Mutating a minibinder against a Pseudomonas aeruginosa zonular occludens toxin domain-containing protein

Target sequence: RVIITNVRGLTRERIFQVMPETPSSCDVINLDLEDLDDMEKMRTWFMWAPRGAFIIFDETQLIFLKSWREADLKRFDFPDGPEAAKASGRPMGWLDAWTRHRHFNWDIILTTPNIAYIRDDIRM

Starting binder: MSAAERARRRFRRELLALIFELYREQGRDSWTGRVRIIPSRNMLIVYPVDPDAPLEPLEPNEIEIDPSAGRTIDLDDDD

All structures and outcomes here are computed predictions, and none has been checked by experiment.

1. Glu5 to Arg and Glu25 to Asp leave predicted binding about the same. The binder loses its salt bridges from Glu5 to target Arg102 and from Glu25 to target Arg14, which the shorter Asp only grazes. Neither bridge appears essential. The starting design remains the template, which is replaced only after a predicted gain.

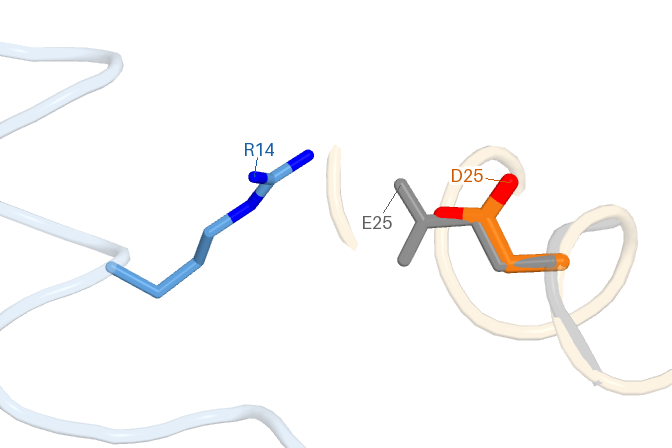
Glu25 to Asp beside target Arg14, with the old side chain gray, the new one orange and target residues blue. Throughout, dashed lines are the polar contacts of just the one model drawn; the text follows the consensus of the predictions, so the two can differ.

2. Glu14 to Met with Leu16 to Met makes no real predicted difference. Met14 still rests against target Met19 and removes a negative charge near target Glu21. Met16 takes over leucine's contact with target Ile109, a plausible job for another flexible hydrophobic side chain.

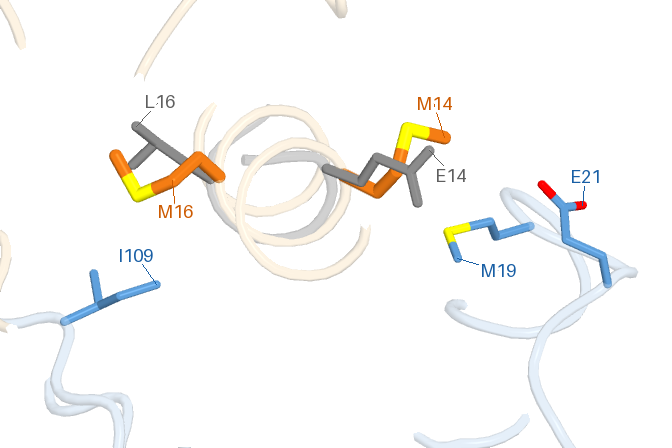
Glu14 to Met and Leu16 to Met, with target Met19, Glu21 and Ile109.

3. Phe11 to Leu, Ile19 to Glu and Asp77 to Gln come out level with the template. Leu11 keeps target Met19 and Phe54 but no longer reaches Arg1, Ile3 or Thr22. Glu19 trades hydrophobic contacts with target Leu10, Ile56 and Ile109 for a hydrogen bond to Thr111, which may offset some of the lost packing. Position 77 stays off the interface.

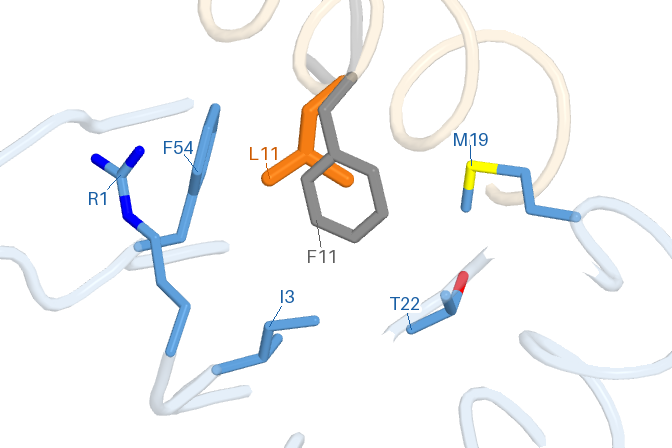
Phe11 to Leu, with target Arg1, Ile3, Met19, Thr22 and Phe54.

4. Glu25 to Lys and Glu62 to Met are neutral for predicted binding. Lys25 gives up the salt bridge to target Arg14. Met62 lies against target Arg123 instead of pairing with its charge, while binder Glu59 picks up that salt bridge, perhaps compensating.

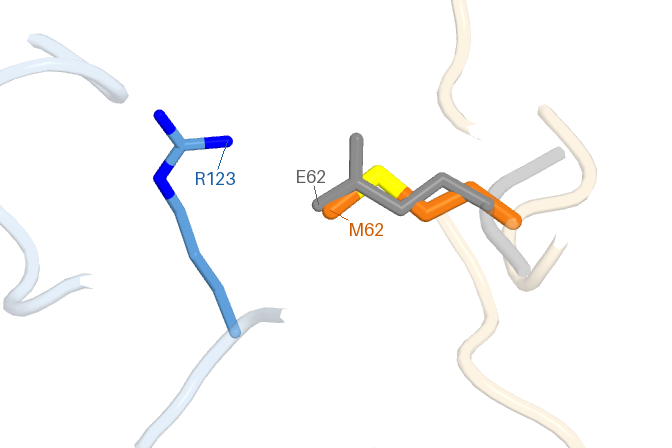
Glu62 to Met beside target Arg123.

5. With Phe11 to Tyr and Tyr47 to Pro, the mutant is a poorer predicted binder. Tyr11 gains a hydrogen bond to target Thr22 but loses Arg1 and Ile3. Pro47 hardly reaches target Thr112 and Ile115, which the tyrosine covered. Proline also suits strands poorly, so I suspect it more, though the mutations are not separated. The template stays.

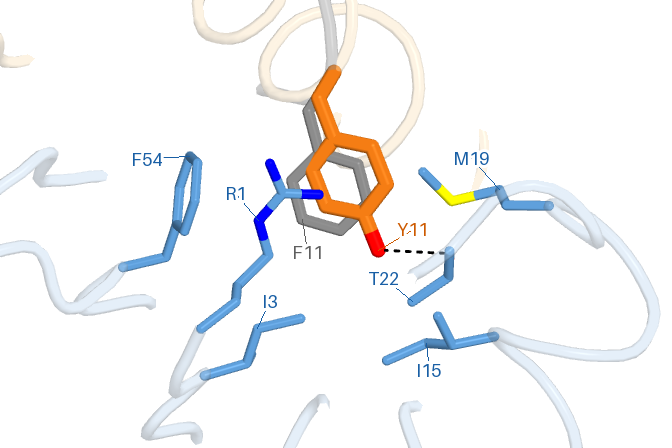
Phe11 to Tyr, with target Arg1, Ile3, Ile15, Met19, Thr22 and Phe54.

6. Arg8 to Asn, Leu22 to Ile and Arg28 to Tyr give neither a predicted gain nor a loss. Binder Arg8 formed a salt bridge with target Asp107 and hydrogen bonds to the Gly52 and Asn105 backbone; Asn substitutes hydrogen bonds to Arg1 and Asp107. Ile22 keeps target Gly9 and Leu10 and adds Val7. Tyr28 drops the salt bridge to target Asp58.

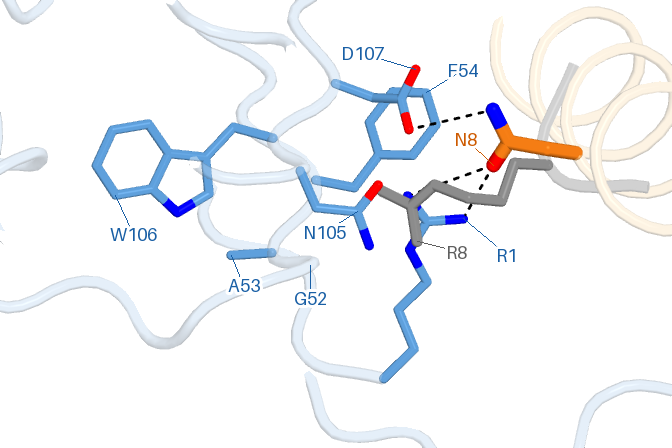
Binder Arg8 to Asn, with target residues including Arg1, Gly52, Asn105 and Asp107.

7. Leu16 to Asn plus Leu22 to Arg produces a large predicted loss, and the template is kept. Asn16 leaves target Ile109, while Arg22 abandons target Gly9 and Leu10 for a salt bridge with Asp58. The whole binder shifts. Making both hydrophobic helix positions polar probably unseats it, and the new charge pairing does not make up for that.

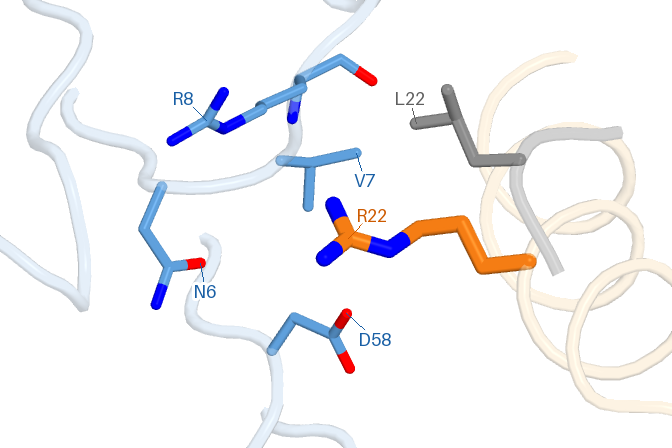
Leu22 to Arg, with the old binder overlaid on the new pose and target Asn6, Val7, Arg8 and Asp58 drawn.

8. Leu15 to Ile, Glu25 to Arg and Val46 to Phe make a poorer predicted binder, so they are dropped. Binder Ile15 loses target Ile3 and Phe54 while gaining Met19 and Ile109. Arg25 puts positive charge near target Arg14, although Lys was tolerated at that position. Phe46 retains the backbone bonds to target Leu110 and Thr112. Altered packing, repulsion or added bulk could each contribute.

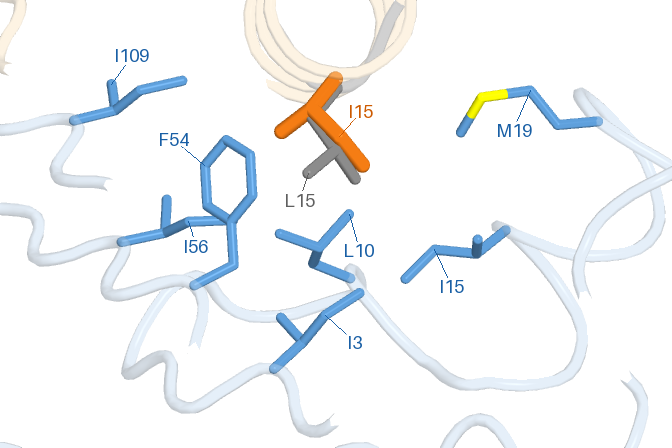
Binder Leu15 to Ile, with target residues including Ile3, Ile15, Met19, Phe54 and Ile109.

9. For Glu14 to Pro and Ile38 to Leu, the prediction is essentially unchanged. Pro14 keeps the contact with target Met19 and sheds the charge near target Glu21, though proline is normally risky within a helix. Leu38 only brushes target Arg123, suggesting that isoleucine's closer contact there matters little.

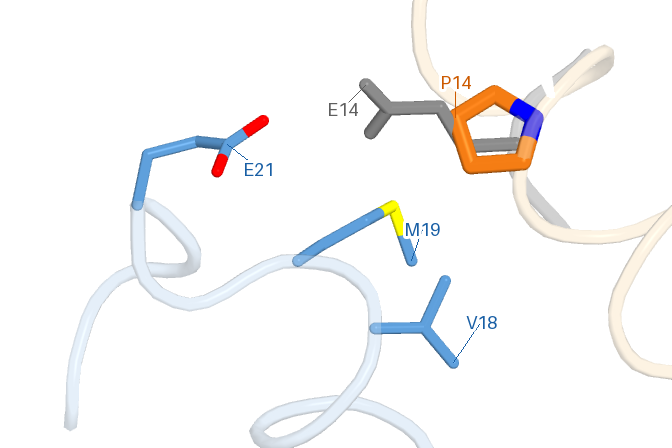
Glu14 to Pro, with target Val18, Met19 and Glu21.

10. Ile38 to Asp and Leu44 to Val give a predicted gain, and this mutant becomes the template. Asp38 has no lasting target contact, where isoleucine touched Arg123. Val44 preserves the backbone hydrogen bonds to target Ile108 and Leu110 and the contact with Ile109. Elsewhere, binder Arg28 gains a salt bridge to target Glu59, and binder Ile45 reaches Leu110. Valine's preference for strands may help, but the contacts do not settle which mutation matters.

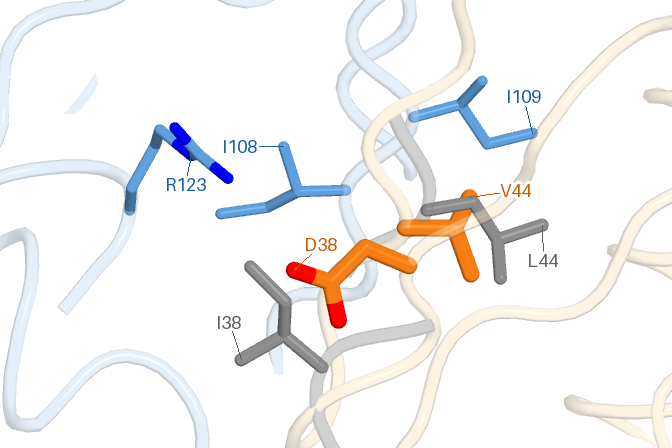
Leu44 to Val and Ile38 to Asp, with target Ile108, Ile109 and Arg123.

11. Glu21 to Ala with Asn42 to Gly matches the new template in predicted binding. Ala21 cannot form the salt bridge to target Arg14. Asn42 lay against target Arg102 and Asp107 and made a backbone bond with Ile108, whereas Gly only skims this region. Binder Arg41 gains a backbone bond to target His101, possibly cushioning the change.

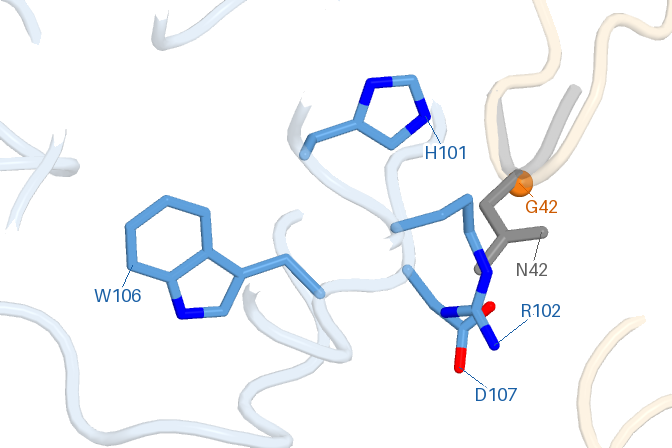
Asn42 to Gly, with target His101, Arg102, Trp106 and Asp107.

12. Arg36 to His, Asn42 to Gly and Glu59 to Pro amount to a predicted loss and are not kept. Gly42 again loosens contact around target Arg102 and Asp107, but that was tolerated in mutant 11. Binder positions 36 and 59 have no stable target contact before or after, so the contacts leave this result unexplained.

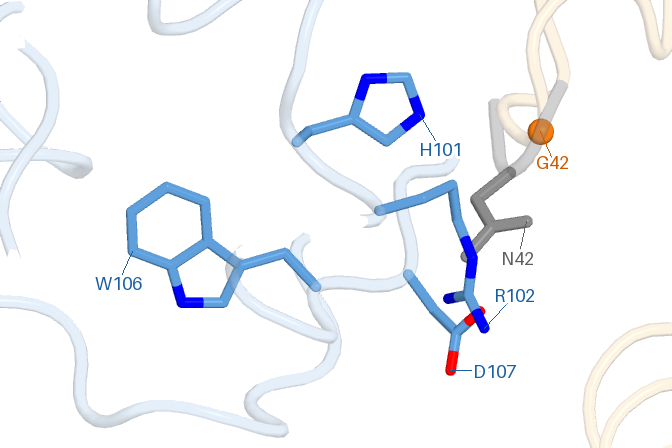
Asn42 to Gly beside target His101, Arg102, Trp106 and Asp107.

13. Asn42 to Ser and Val44 to Trp hold predicted binding steady. Ser42 loses target Asp107 but retains Arg102 and the backbone bond to Ile108. Trp44, despite its size, keeps valine's backbone bonds and its contact with target Ile109. Strand pairing uses main-chain atoms, which may explain why such different side chains fit.

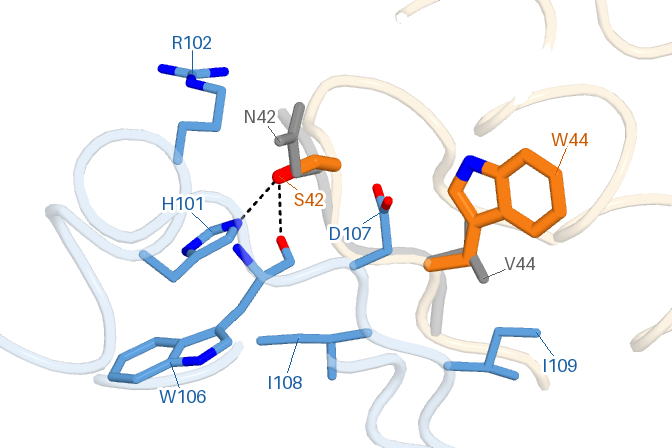
Asn42 to Ser and Val44 to Trp, with target residues including Arg102, Asp107, Ile108 and Ile109.

14. The mutant carrying Leu16 to Phe, Leu22 to Val and Arg28 to His is a poorer predicted binder, leaving the template in place. Phe16 still meets target Ile109, but the shorter Val22 touches Gly9 without reaching Leu10. His28 loses the salt bridges to target Asp58 and Glu59. Since Ile22 with Tyr28 was tolerated on the earlier template, lost reach at 22 or bulk at 16 seems a reasonable suspect.

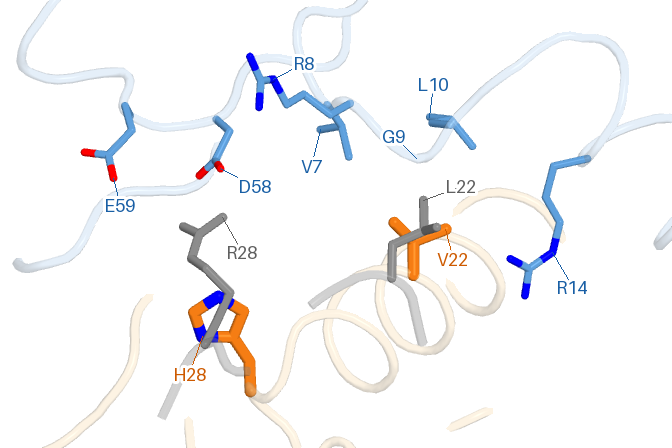
Leu22 to Val and Arg28 to His, with target residues including Gly9, Leu10, Asp58 and Glu59.

15. Tyr23 to Phe, Asp38 to Ile and Ser40 to Arg yield a better predicted binder, which becomes the template. Phe23 stays against target Asp58 but lacks tyrosine's hydrogen bonds to Asp58 and Thr111. The restored Ile38 now contacts target Ile115. Arg40 reaches the backbone of target Arg123 with a hydrogen bond, where serine had no lasting contact. These additions may outweigh the lost bonds, but no mutation can be credited alone.

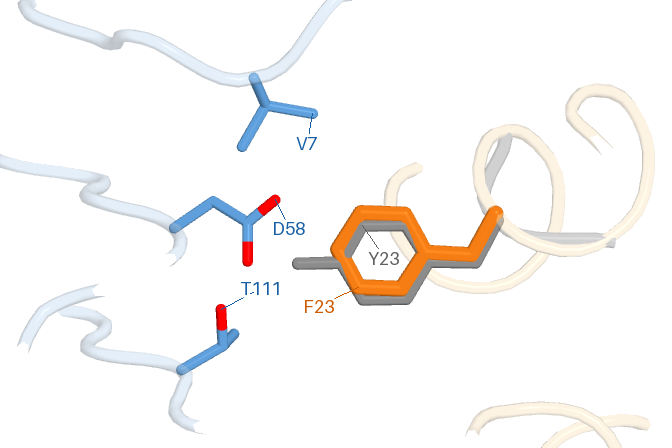
Tyr23 to Phe, with target Val7, Asp58 and Thr111.

16. Arg8 to Leu and Glu25 to Gln bring a predicted loss and are set aside. Leu8 keeps target Phe54 but cannot bond to Gly52, Asn105 or Asp107. Gln25 loses the salt bridge to target Arg14, a loss tolerated with Asp and Lys. That points toward position 8, where the tolerated Asn could still hydrogen bond to target Asp107.

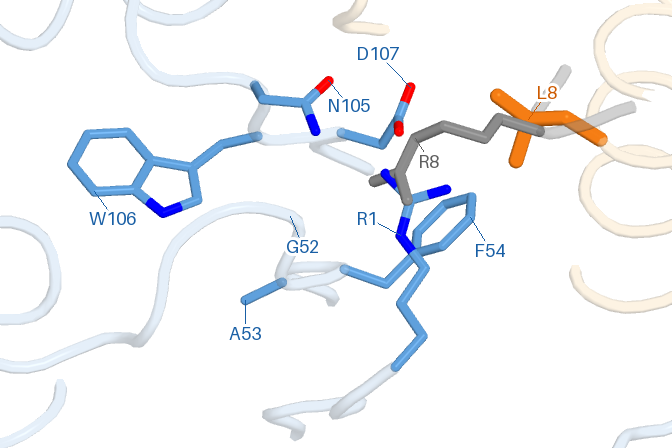
Binder Arg8 to Leu, with target residues including Gly52, Phe54, Asn105 and Asp107.

17. Arg13 to Ala, Trp31 to Met and Asn42 to Gly result in a poorer predicted binder, so the template stands. Position 13 is off the interface, and Met31 touches target Thr111 as tryptophan did. Gly42 keeps the backbone bond to target Ile108 but loses Arg102, Asp107 and a hydrogen bond to the Trp106 backbone. Binder Met43 also loses target Leu110.

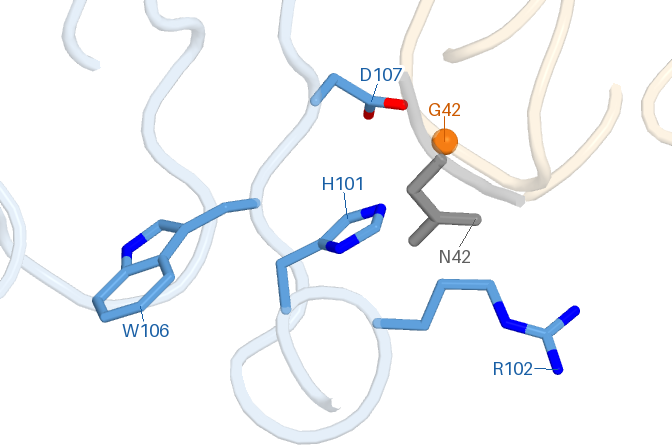
Asn42 to Gly, shown with target His101, Arg102, Trp106 and Asp107.

18. Trp31 to Met, Asn42 to Gly and Ile65 to Val also give a predicted loss and are discarded. Position 65 makes no lasting target contact, Met31 keeps target Thr111, and positions 42 and 43 lose the same contacts as in mutant 17. The shared Met31 and Gly42 pair is the likely cause, but glycine was tolerated in mutant 11, so I would not blame it alone.

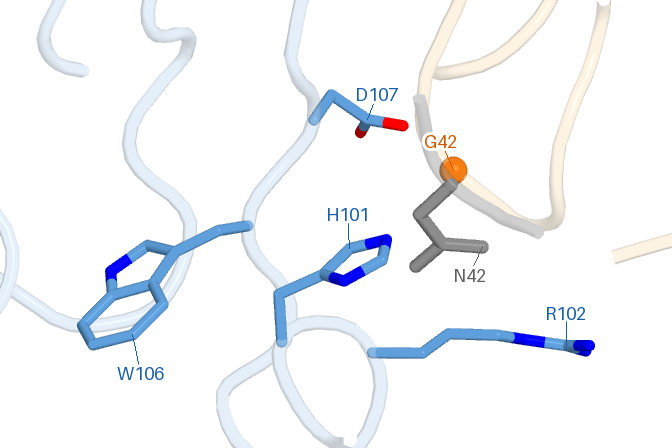
Asn42 to Gly near target His101, Arg102, Trp106 and Asp107.

The best design is mutant 15, a better predicted binder than the start, with a confidently modelled interface. It carries Tyr23 to Phe, Ser40 to Arg and Leu44 to Val, with position 38 back to Ile.

Final binder: MSAAERARRRFRRELLALIFELFREQGRDSWTGRVRIIPRRNMVIVYPVDPDAPLEPLEPNEIEIDPSAGRTIDLDDDD

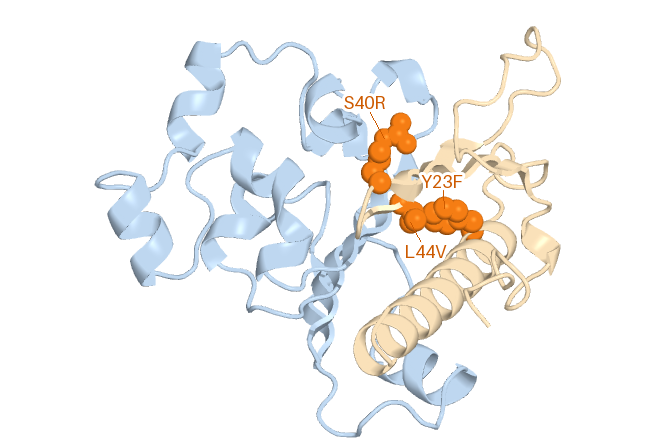
The final complex, with the target pale blue, the binder pale orange and side chains differing from the start as orange spheres.

For this target, the predictions favor a hydrophobic helix face alongside a paired strand. On the helix, binder Phe11, Leu15, Leu16, Ile19 and Leu22 cover a patch including target Ile3, Leu10, Ile15, Met19, Phe54, Ile56 and Ile109. Leu or Met suits position 16, and Leu or Ile suits 22. Position 8 appears to want a hydrogen-bond donor for target Asp107, while the salt bridges from binder 5, 21 and 25 look individually dispensable.

Binder positions 42, 44 and 46 pair through their backbones with target Ile108, Leu110 and Thr112, with Met43 and Tyr47 adding side-chain packing. The favored combination has Val44 together with Phe23, Ile38 and Arg40, the last two reaching target Ile115 and the Arg123 backbone.

The predictions argue most strongly against making positions 16 and 22 polar together. They also disfavor Met31 with Gly42 and, more tentatively because other mutations came along, Leu at 8, Val at 22 and Pro at 47.